# Tuning an antibody Fv against a bacterial nucleotidyl transferase domain protein

The target is a bacterial polymerase nucleotidyl transferase domain-containing protein.

Target sequence: MTKIEIITYLKNKKDEFYKKYGITALGLYGSYARDEATSNSDVDIFYERDKNFELQSGLDFLNIGEKLADELKVSKVDFVSLDYMNPIVKHYAKKDFIYV

Starting Fv, numbered sequentially along each chain: VH: DVQLQESGPSLVKPSQTLSLTCSVTGDSRAREFVSWIRKFPGNRLEYMGFVLYAGSAQYNPSLKSRISITRDTSKNQYYLDLNSVTTEDTATYYCANFLPGYWGQGTLVTVSA VL: DIVLTQSPATLSVTPGNSVSLSCRASQSVKNYLHWYQQKSHESPRLLIKYTTKRHSGIPSRFSGSGSGTDFTLSINSVETEDFGMYFCQQVNPNSATFGGGTKLEIK

Here is the predicted structure of the unmutated complex.
Amino acid sequence: MTKIEIITYLKNKKDEFYKKYGITALGLYGSYARDEATSNSDVDIFYERDKNFELQSGLDFLNIGEKLADELKVSKVDFVSLDYMNPIVKHYAKKDFIYV
Amino acid sequence: DVQLQESGPSLVKPSQTLSLTCSVTGDSRAREFVSWIRKFPGNRLEYMGFVLYAGSAQYNPSLKSRISITRDTSKNQYYLDLNSVTTEDTATYYCANFLPGYWGQGTLVTVSA
Amino acid sequence: DIVLTQSPATLSVTPGNSVSLSCRASQSVKNYLHWYQQKSHESPRLLIKYTTKRHSGIPSRFSGSGSGTDFTLSINSVETEDFGMYFCQQVNPNSATFGGGTKLEIK
């Protein structure tokens, strides 16, 4: 799975994620965004969500990382909220952010 | 890296409200989702519900008339209120995050006259 | 409601032998099936997530298999610390439910 393939996939998911989960921002960061990924690298995906959006299914929302890992055919996807990311980690990770 | 700890009374009388607190320390991702699960005598587990860090909550339909799960983000605390308890609510109560499956130690609550 | 039926209710085994624990769902849960271990006086511990994926720090003697409605937790060469309760859990958009458990005990 290449950086471009991941970005294209996320672009195609953006409308669904907005309608289903209230996700207002979506993107890639980490080793895939830096072109440093190996076969063992996690895919790091960040998101923001409209806090006033009521989830129809919170349990479905919590499985997004695994659904993405299955569809991207990778072992692990980290699906991380920008609102709750450790501030120090967020500061350094911003350099890699690729919004879709 | 995540620690969850339940606190609250160990004995509650029937018809009262059971109120428990979950204190969360460690990685900020662990605070995105906190759930409550209880284990009855006889080893049956029941998922009670969850609250998101942003405040939205969802509940097991069997409990939704009497349960409230809330949080105070300034204290990193999450709360369970279960109204109108009966002896059938006697259980060990756990708070947890959903995957990677960090669980608190659990607290036994006995509902007895 | 999705019902998870675990069998057997109790499984007696001599340390060093291998065992398989069954979890059957009343309707398909795809791969959204998780396994937990709970020893006496301890909190549940996640073993296997999404049918086959070992959680961090879980020994390789634990493995999961299955799909849809039929799932198995396998323990190769049971060790004395493995005795206790084992629960399966499903998570679908509408519910999160646990099986009734299998007690693994020394023979």

Every structure and binding change here is a computer prediction, with nothing measured in the lab.

## The light-chain edge and the tip of CDR-H2

The first variant, light-chain K53N, has lower predicted affinity than the starting design. The CDR-L2 lysine packs against the target's helical E66 and forms a salt bridge with it. Asparagine is shorter and uncharged, so losing that pairing is a plausible cause, but this variant's pose is too uncertain to say.

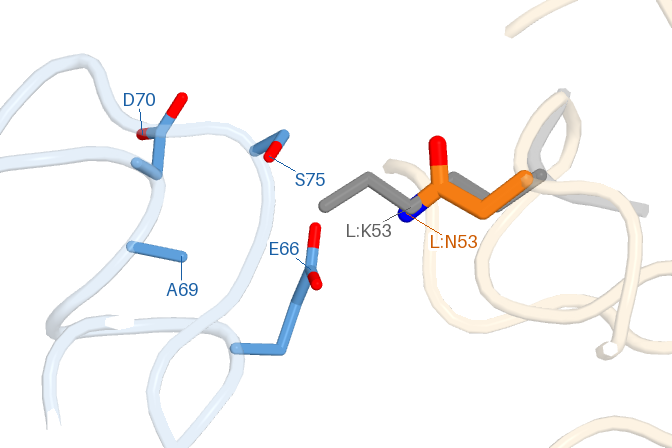
Light-chain K53N near target E66, A69, D70 and S75, with the old side chain gray, the new one orange and target residues blue. The close-ups each come from a single predicted structure, whose polar contacts are dashed; the description keeps to bonds found in a majority of the models.

With heavy-chain G55R, predicted affinity is higher. The CDR-H2 glycine has no consistent target contact, and arginine only grazes target N52. Elsewhere, heavy-chain F33 gains packing on target F61, while heavy-chain Q58 packs on target L59 and hydrogen-bonds to its backbone. The benefit may therefore come indirectly, from how the loop sits. This variant becomes the parent sequence.

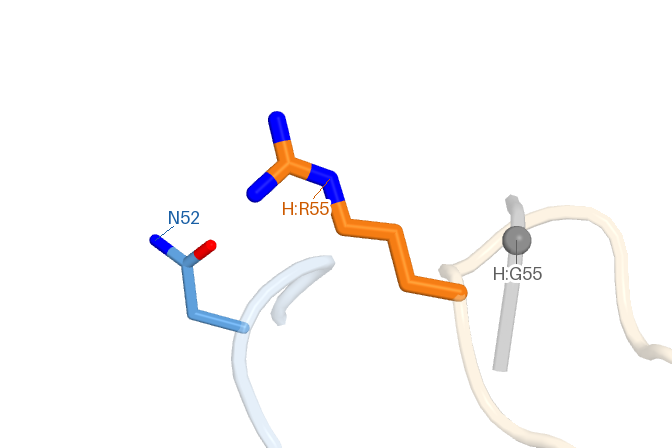
Heavy-chain G55R beside target N52.

## Around the target's L62 and N63

Light-chain Y50W gives much lower predicted affinity. The CDR-L2 tyrosine packs on target E66 and hydrogen-bonds to target N63. Tryptophan keeps the packing but loses the bond, suggesting that a larger ring cannot replace a well-placed hydroxyl. We keep the tyrosine.

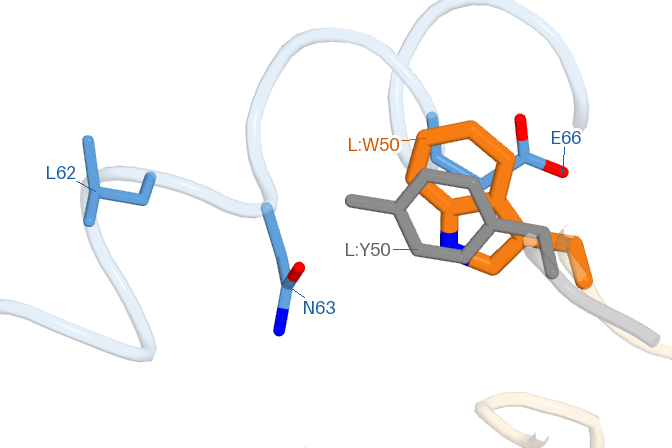
Light-chain Y50W with target L62, N63 and E66.

Heavy-chain L99D leaves predicted affinity about the same. The CDR-H3 leucine packs on target L62, whereas aspartate makes no lasting contact. Heavy-chain L52 picks up packing on target G58, which may compensate, or the leucine may simply contribute little. The mutation is not kept.

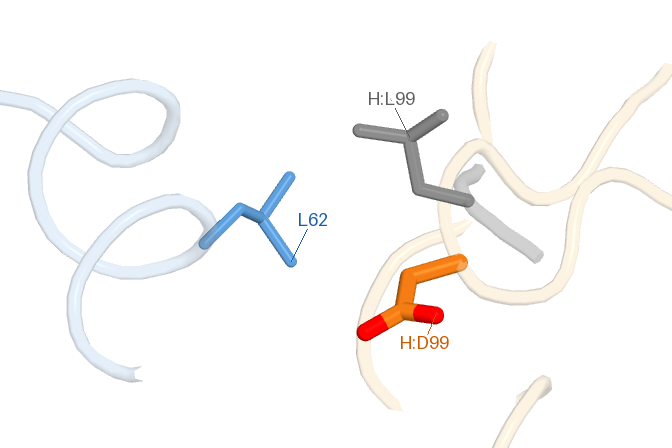
Heavy-chain L99D next to target L62.

## The CDR-H2 flank and the helix face

For heavy-chain S56Y, predicted affinity is higher. Serine only brushes the target's F53, E54 and L55. Tyrosine packs on target L55 and G58 and hydrogen-bonds to the G58 backbone. Glycine leaves the start of this helix exposed, which probably suits a flat ring with a polar tip. Nearby, heavy-chain Y53 gains packing on target R49, and heavy-chain L52 shifts from target L55 to F61. The parent sequence now carries heavy-chain G55R/S56Y.

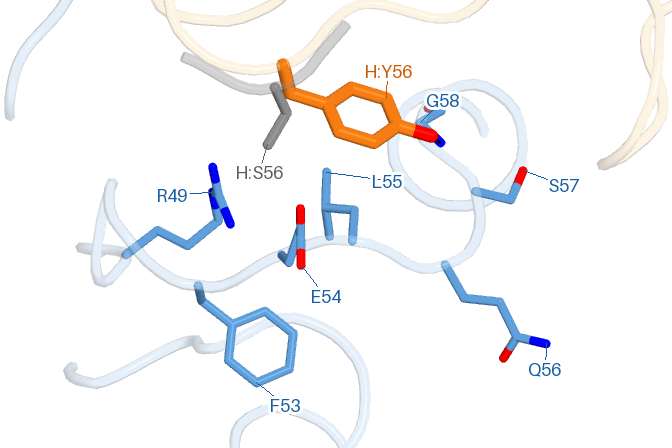
Heavy-chain S56Y with target F53, E54, L55 and G58.

Light-chain Y32T makes predicted affinity much lower, and is dropped. The CDR-L1 tyrosine packs on target E66, while the small threonine scarcely reaches target N63. Light-chain N31 loses its hydrogen bond to E66, and the distant heavy-chain S28 and R29 lose theirs to the backbone of target Y84. Light-chain K53 gains a salt bridge to target D70, but the pattern suggests that the ring helps seat the whole Fv.

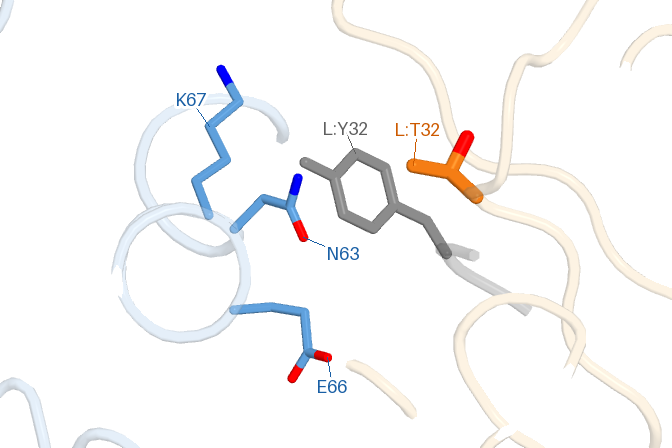
Light-chain Y32T facing target N63, E66 and K67.

Predicted affinity is essentially unchanged by heavy-chain F98L. Both side chains pack on target L62 from CDR-H3, although heavy-chain F50 loses its own contact with that residue. A nonpolar side chain seems sufficient here, aromatic or not. The parent sequence keeps phenylalanine.

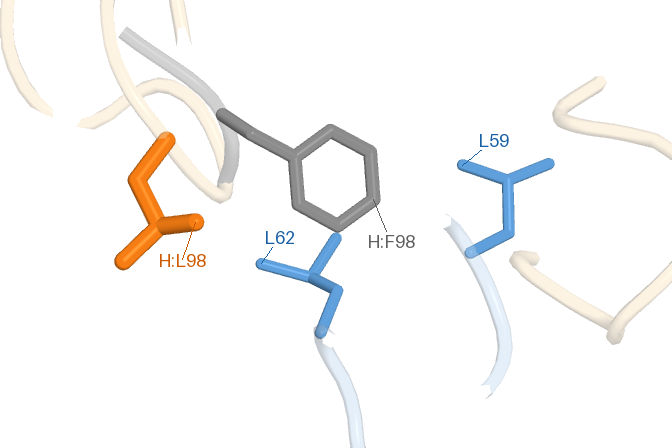
Heavy-chain F98L with target L59 and L62.

Light-chain Y32W has lower predicted affinity than the parent sequence. Tryptophan packs on target N63 and K67 in place of tyrosine's contact with E66. Since both a smaller and a larger residue fall short, the fit probably depends on tyrosine's particular shape, and it stays.

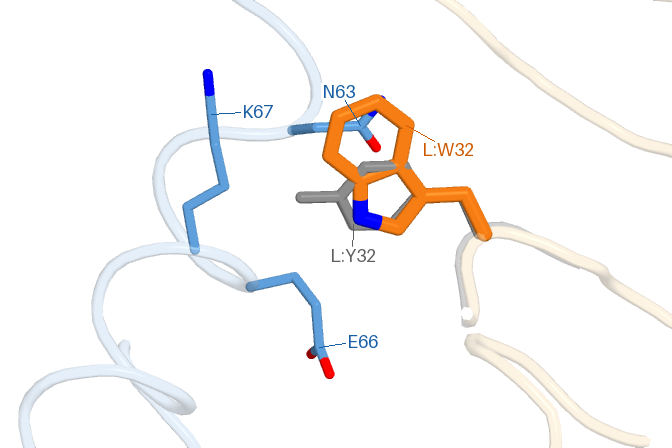
Light-chain Y32W against target N63, E66 and K67.

## CDR-H2 near R49, and CDR-L2 near E66

Heavy-chain Y56D yields lower predicted affinity. Aspartate still packs on target L55 and forms a salt bridge with target R49, but it gives up tyrosine's packing and hydrogen bond at G58. Heavy-chain R29 also loses its contacts with target V80 and Y84. The new charge pair, probably exposed to water, does not appear to repay those losses, so tyrosine remains.

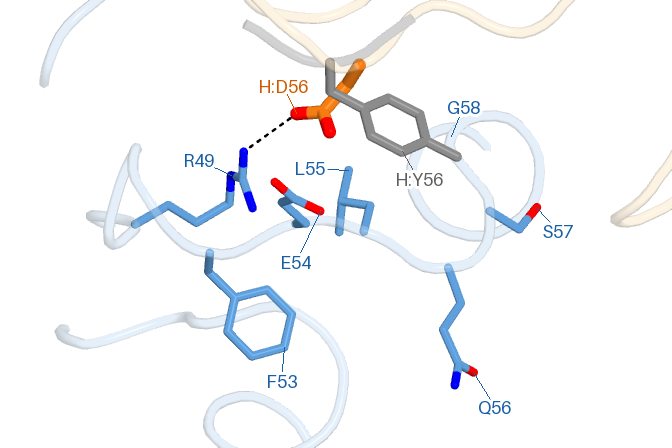
Heavy-chain Y56D with target R49, L55 and G58.

With heavy-chain R55T, predicted affinity holds about level. In the current parent sequence the arginine packs on target K51. Threonine makes only glancing contact with target R49 and K51, and heavy-chain E32 loses its hydrogen bond to target Y47. The earlier gain at this position may owe more to replacing a flexible glycine than to arginine's charge or reach. Arginine stays by default.

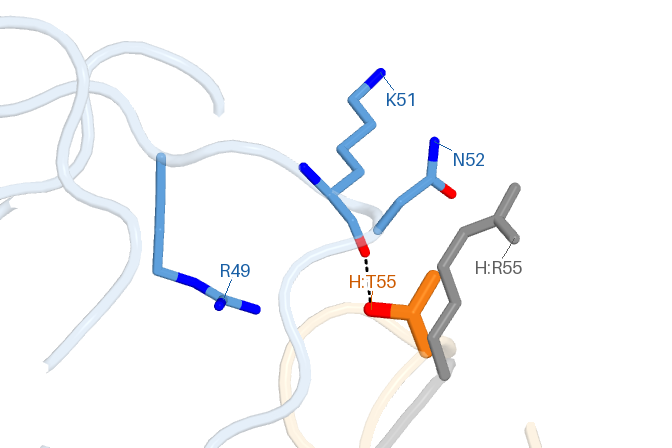
Heavy-chain R55T near target R49, K51 and N52.

Light-chain K53N, now made in the G55R/S56Y parent sequence, gives lower predicted affinity. Here lysine forms a salt bridge with target E66 and a hydrogen bond to the backbone of target S75, while asparagine hardly meets E66. This supports the idea that the position needs length and positive charge, and we retain lysine.

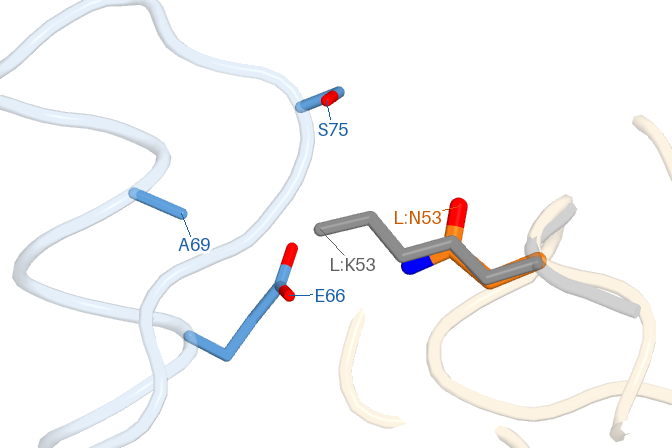
Light-chain K53N with target E66, A69 and S75.

## Aromatic side chains across the interface

Heavy-chain F98W makes no appreciable difference to predicted affinity. Tryptophan keeps phenylalanine's packing on target L62, adds packing on target L59 and hydrogen-bonds to the L62 backbone. Light-chain Y32 meanwhile moves from target E66 to N63. The contacts do not explain why these additions bring no gain, and the parent sequence is unchanged.

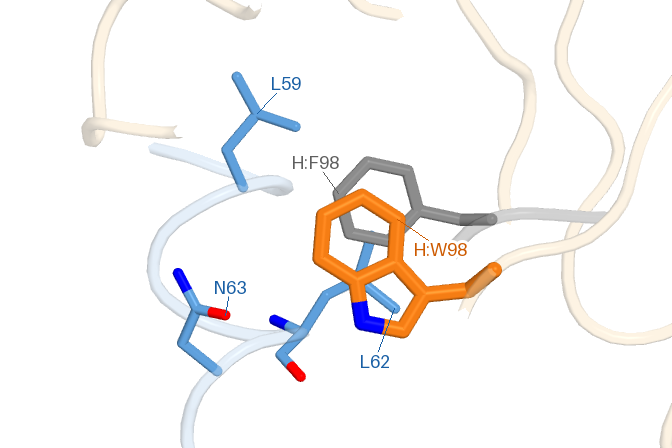
Heavy-chain F98W with target L59, L62 and N63.

For heavy-chain Y53V, predicted affinity is lower. This CDR-H2 tyrosine hydrogen-bonds to target Y47 and packs on target R49 and Y84. Valine keeps only the Y84 contact, and heavy-chain R29 loses its backbone hydrogen bond to that residue. A short, branched side chain seems unable to span the site, so valine is set aside.

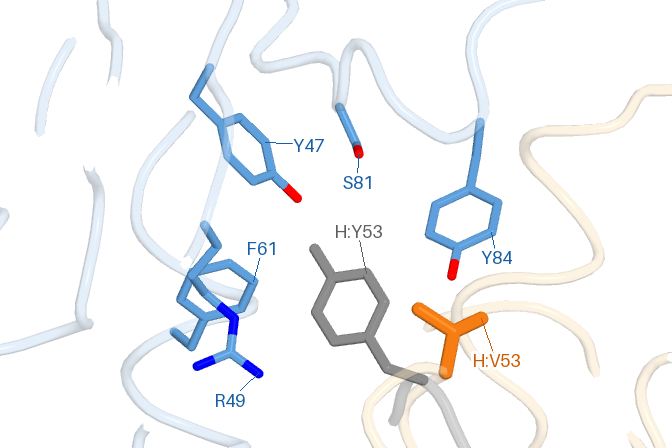
Heavy-chain Y53V among target Y47, R49 and Y84.

Light-chain Y50F results in much lower predicted affinity. Removing just the hydroxyl preserves packing on target E66 but eliminates the hydrogen bond to N63, as tryptophan does. Light-chain K53 gains a salt bridge to target D70, yet heavy-chain S28 and R29 lose their bonds to target Y84, and heavy-chain E32 loses its bond to target Y47. The hydroxyl may help fix the Fv's orientation, and it stays.

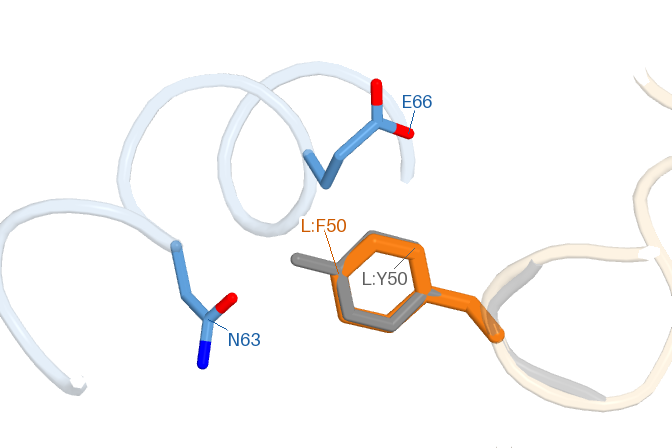
Light-chain Y50F with target N63 and E66, the old binder overlaid on the new pose.

Heavy-chain Y53F has higher predicted affinity. Phenylalanine gives up the hydrogen bond to target Y47, keeps the packing on R49 and Y84, and takes over a contact with target F61 from heavy-chain L52. Light-chain Y32 also gains packing on target N63. Together with the valine result, this suggests that the largely aromatic site rewards the ring and has little use for the hydroxyl. The mutation joins the parent sequence.

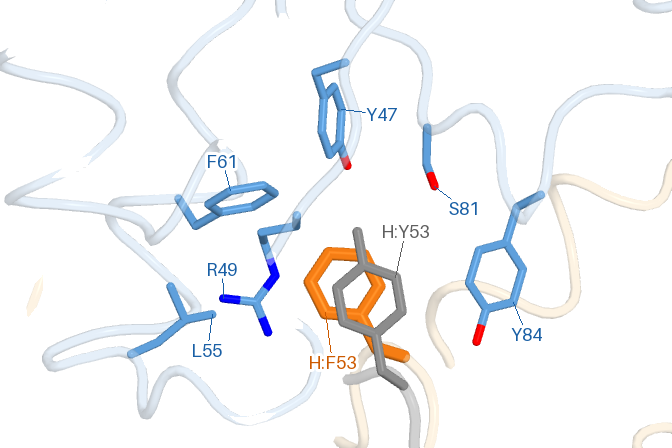
Heavy-chain Y53F among target Y47, R49, F61 and Y84.

## The resulting interface

The best design carries heavy-chain Y53F/G55R/S56Y, all in CDR-H2. Its predicted affinity is much higher than the starting design's, and its interface is modelled with confidence.

Final sequence: VH: DVQLQESGPSLVKPSQTLSLTCSVTGDSRAREFVSWIRKFPGNRLEYMGFVLFARYAQYNPSLKSRISITRDTSKNQYYLDLNSVTTEDTATYYCANFLPGYWGQGTLVTVSA VL: DIVLTQSPATLSVTPGNSVSLSCRASQSVKNYLHWYQQKSHESPRLLIKYTTKRHSGIPSRFSGSGSGTDFTLSINSVETEDFGMYFCQQVNPNSATFGGGTKLEIK

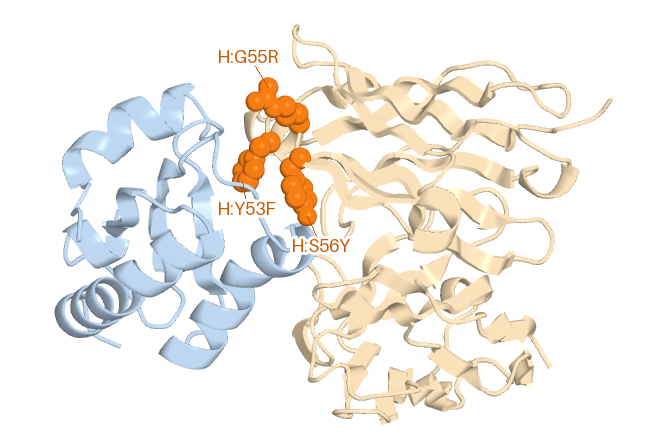
The final complex, with the target pale blue, the binder pale orange and side chains that differ from the start as orange spheres.

On the polar side of the target's helix, the predictions favor tyrosine at light-chain 50, whose hydroxyl reaches N63, tyrosine at light-chain 32, and lysine at light-chain 53 to pair with E66. Every replacement tried at these positions lowers predicted affinity, so avoid even conservative aromatic swaps there.

In CDR-H2, they favor phenylalanine at heavy-chain 53, among target R49, F61 and Y84, and tyrosine at heavy-chain 56, over target L55 and G58. Avoid shrinking the former to valine or trading the latter for a salt bridge. Heavy-chain 55 does about equally well with arginine or threonine.

The target's nonpolar L59 and L62 are covered by residues including heavy-chain F33, F50 and F98, and the modelled interface accepts leucine, phenylalanine or tryptophan at position 98. CDR-H1 adds hydrogen bonds to target Y84 through N86 and a salt bridge from heavy-chain R29 to target D78. That loop is never mutated here, but several variants with lower predicted affinity lose its hold on the Y84 backbone, so those bonds look worth preserving.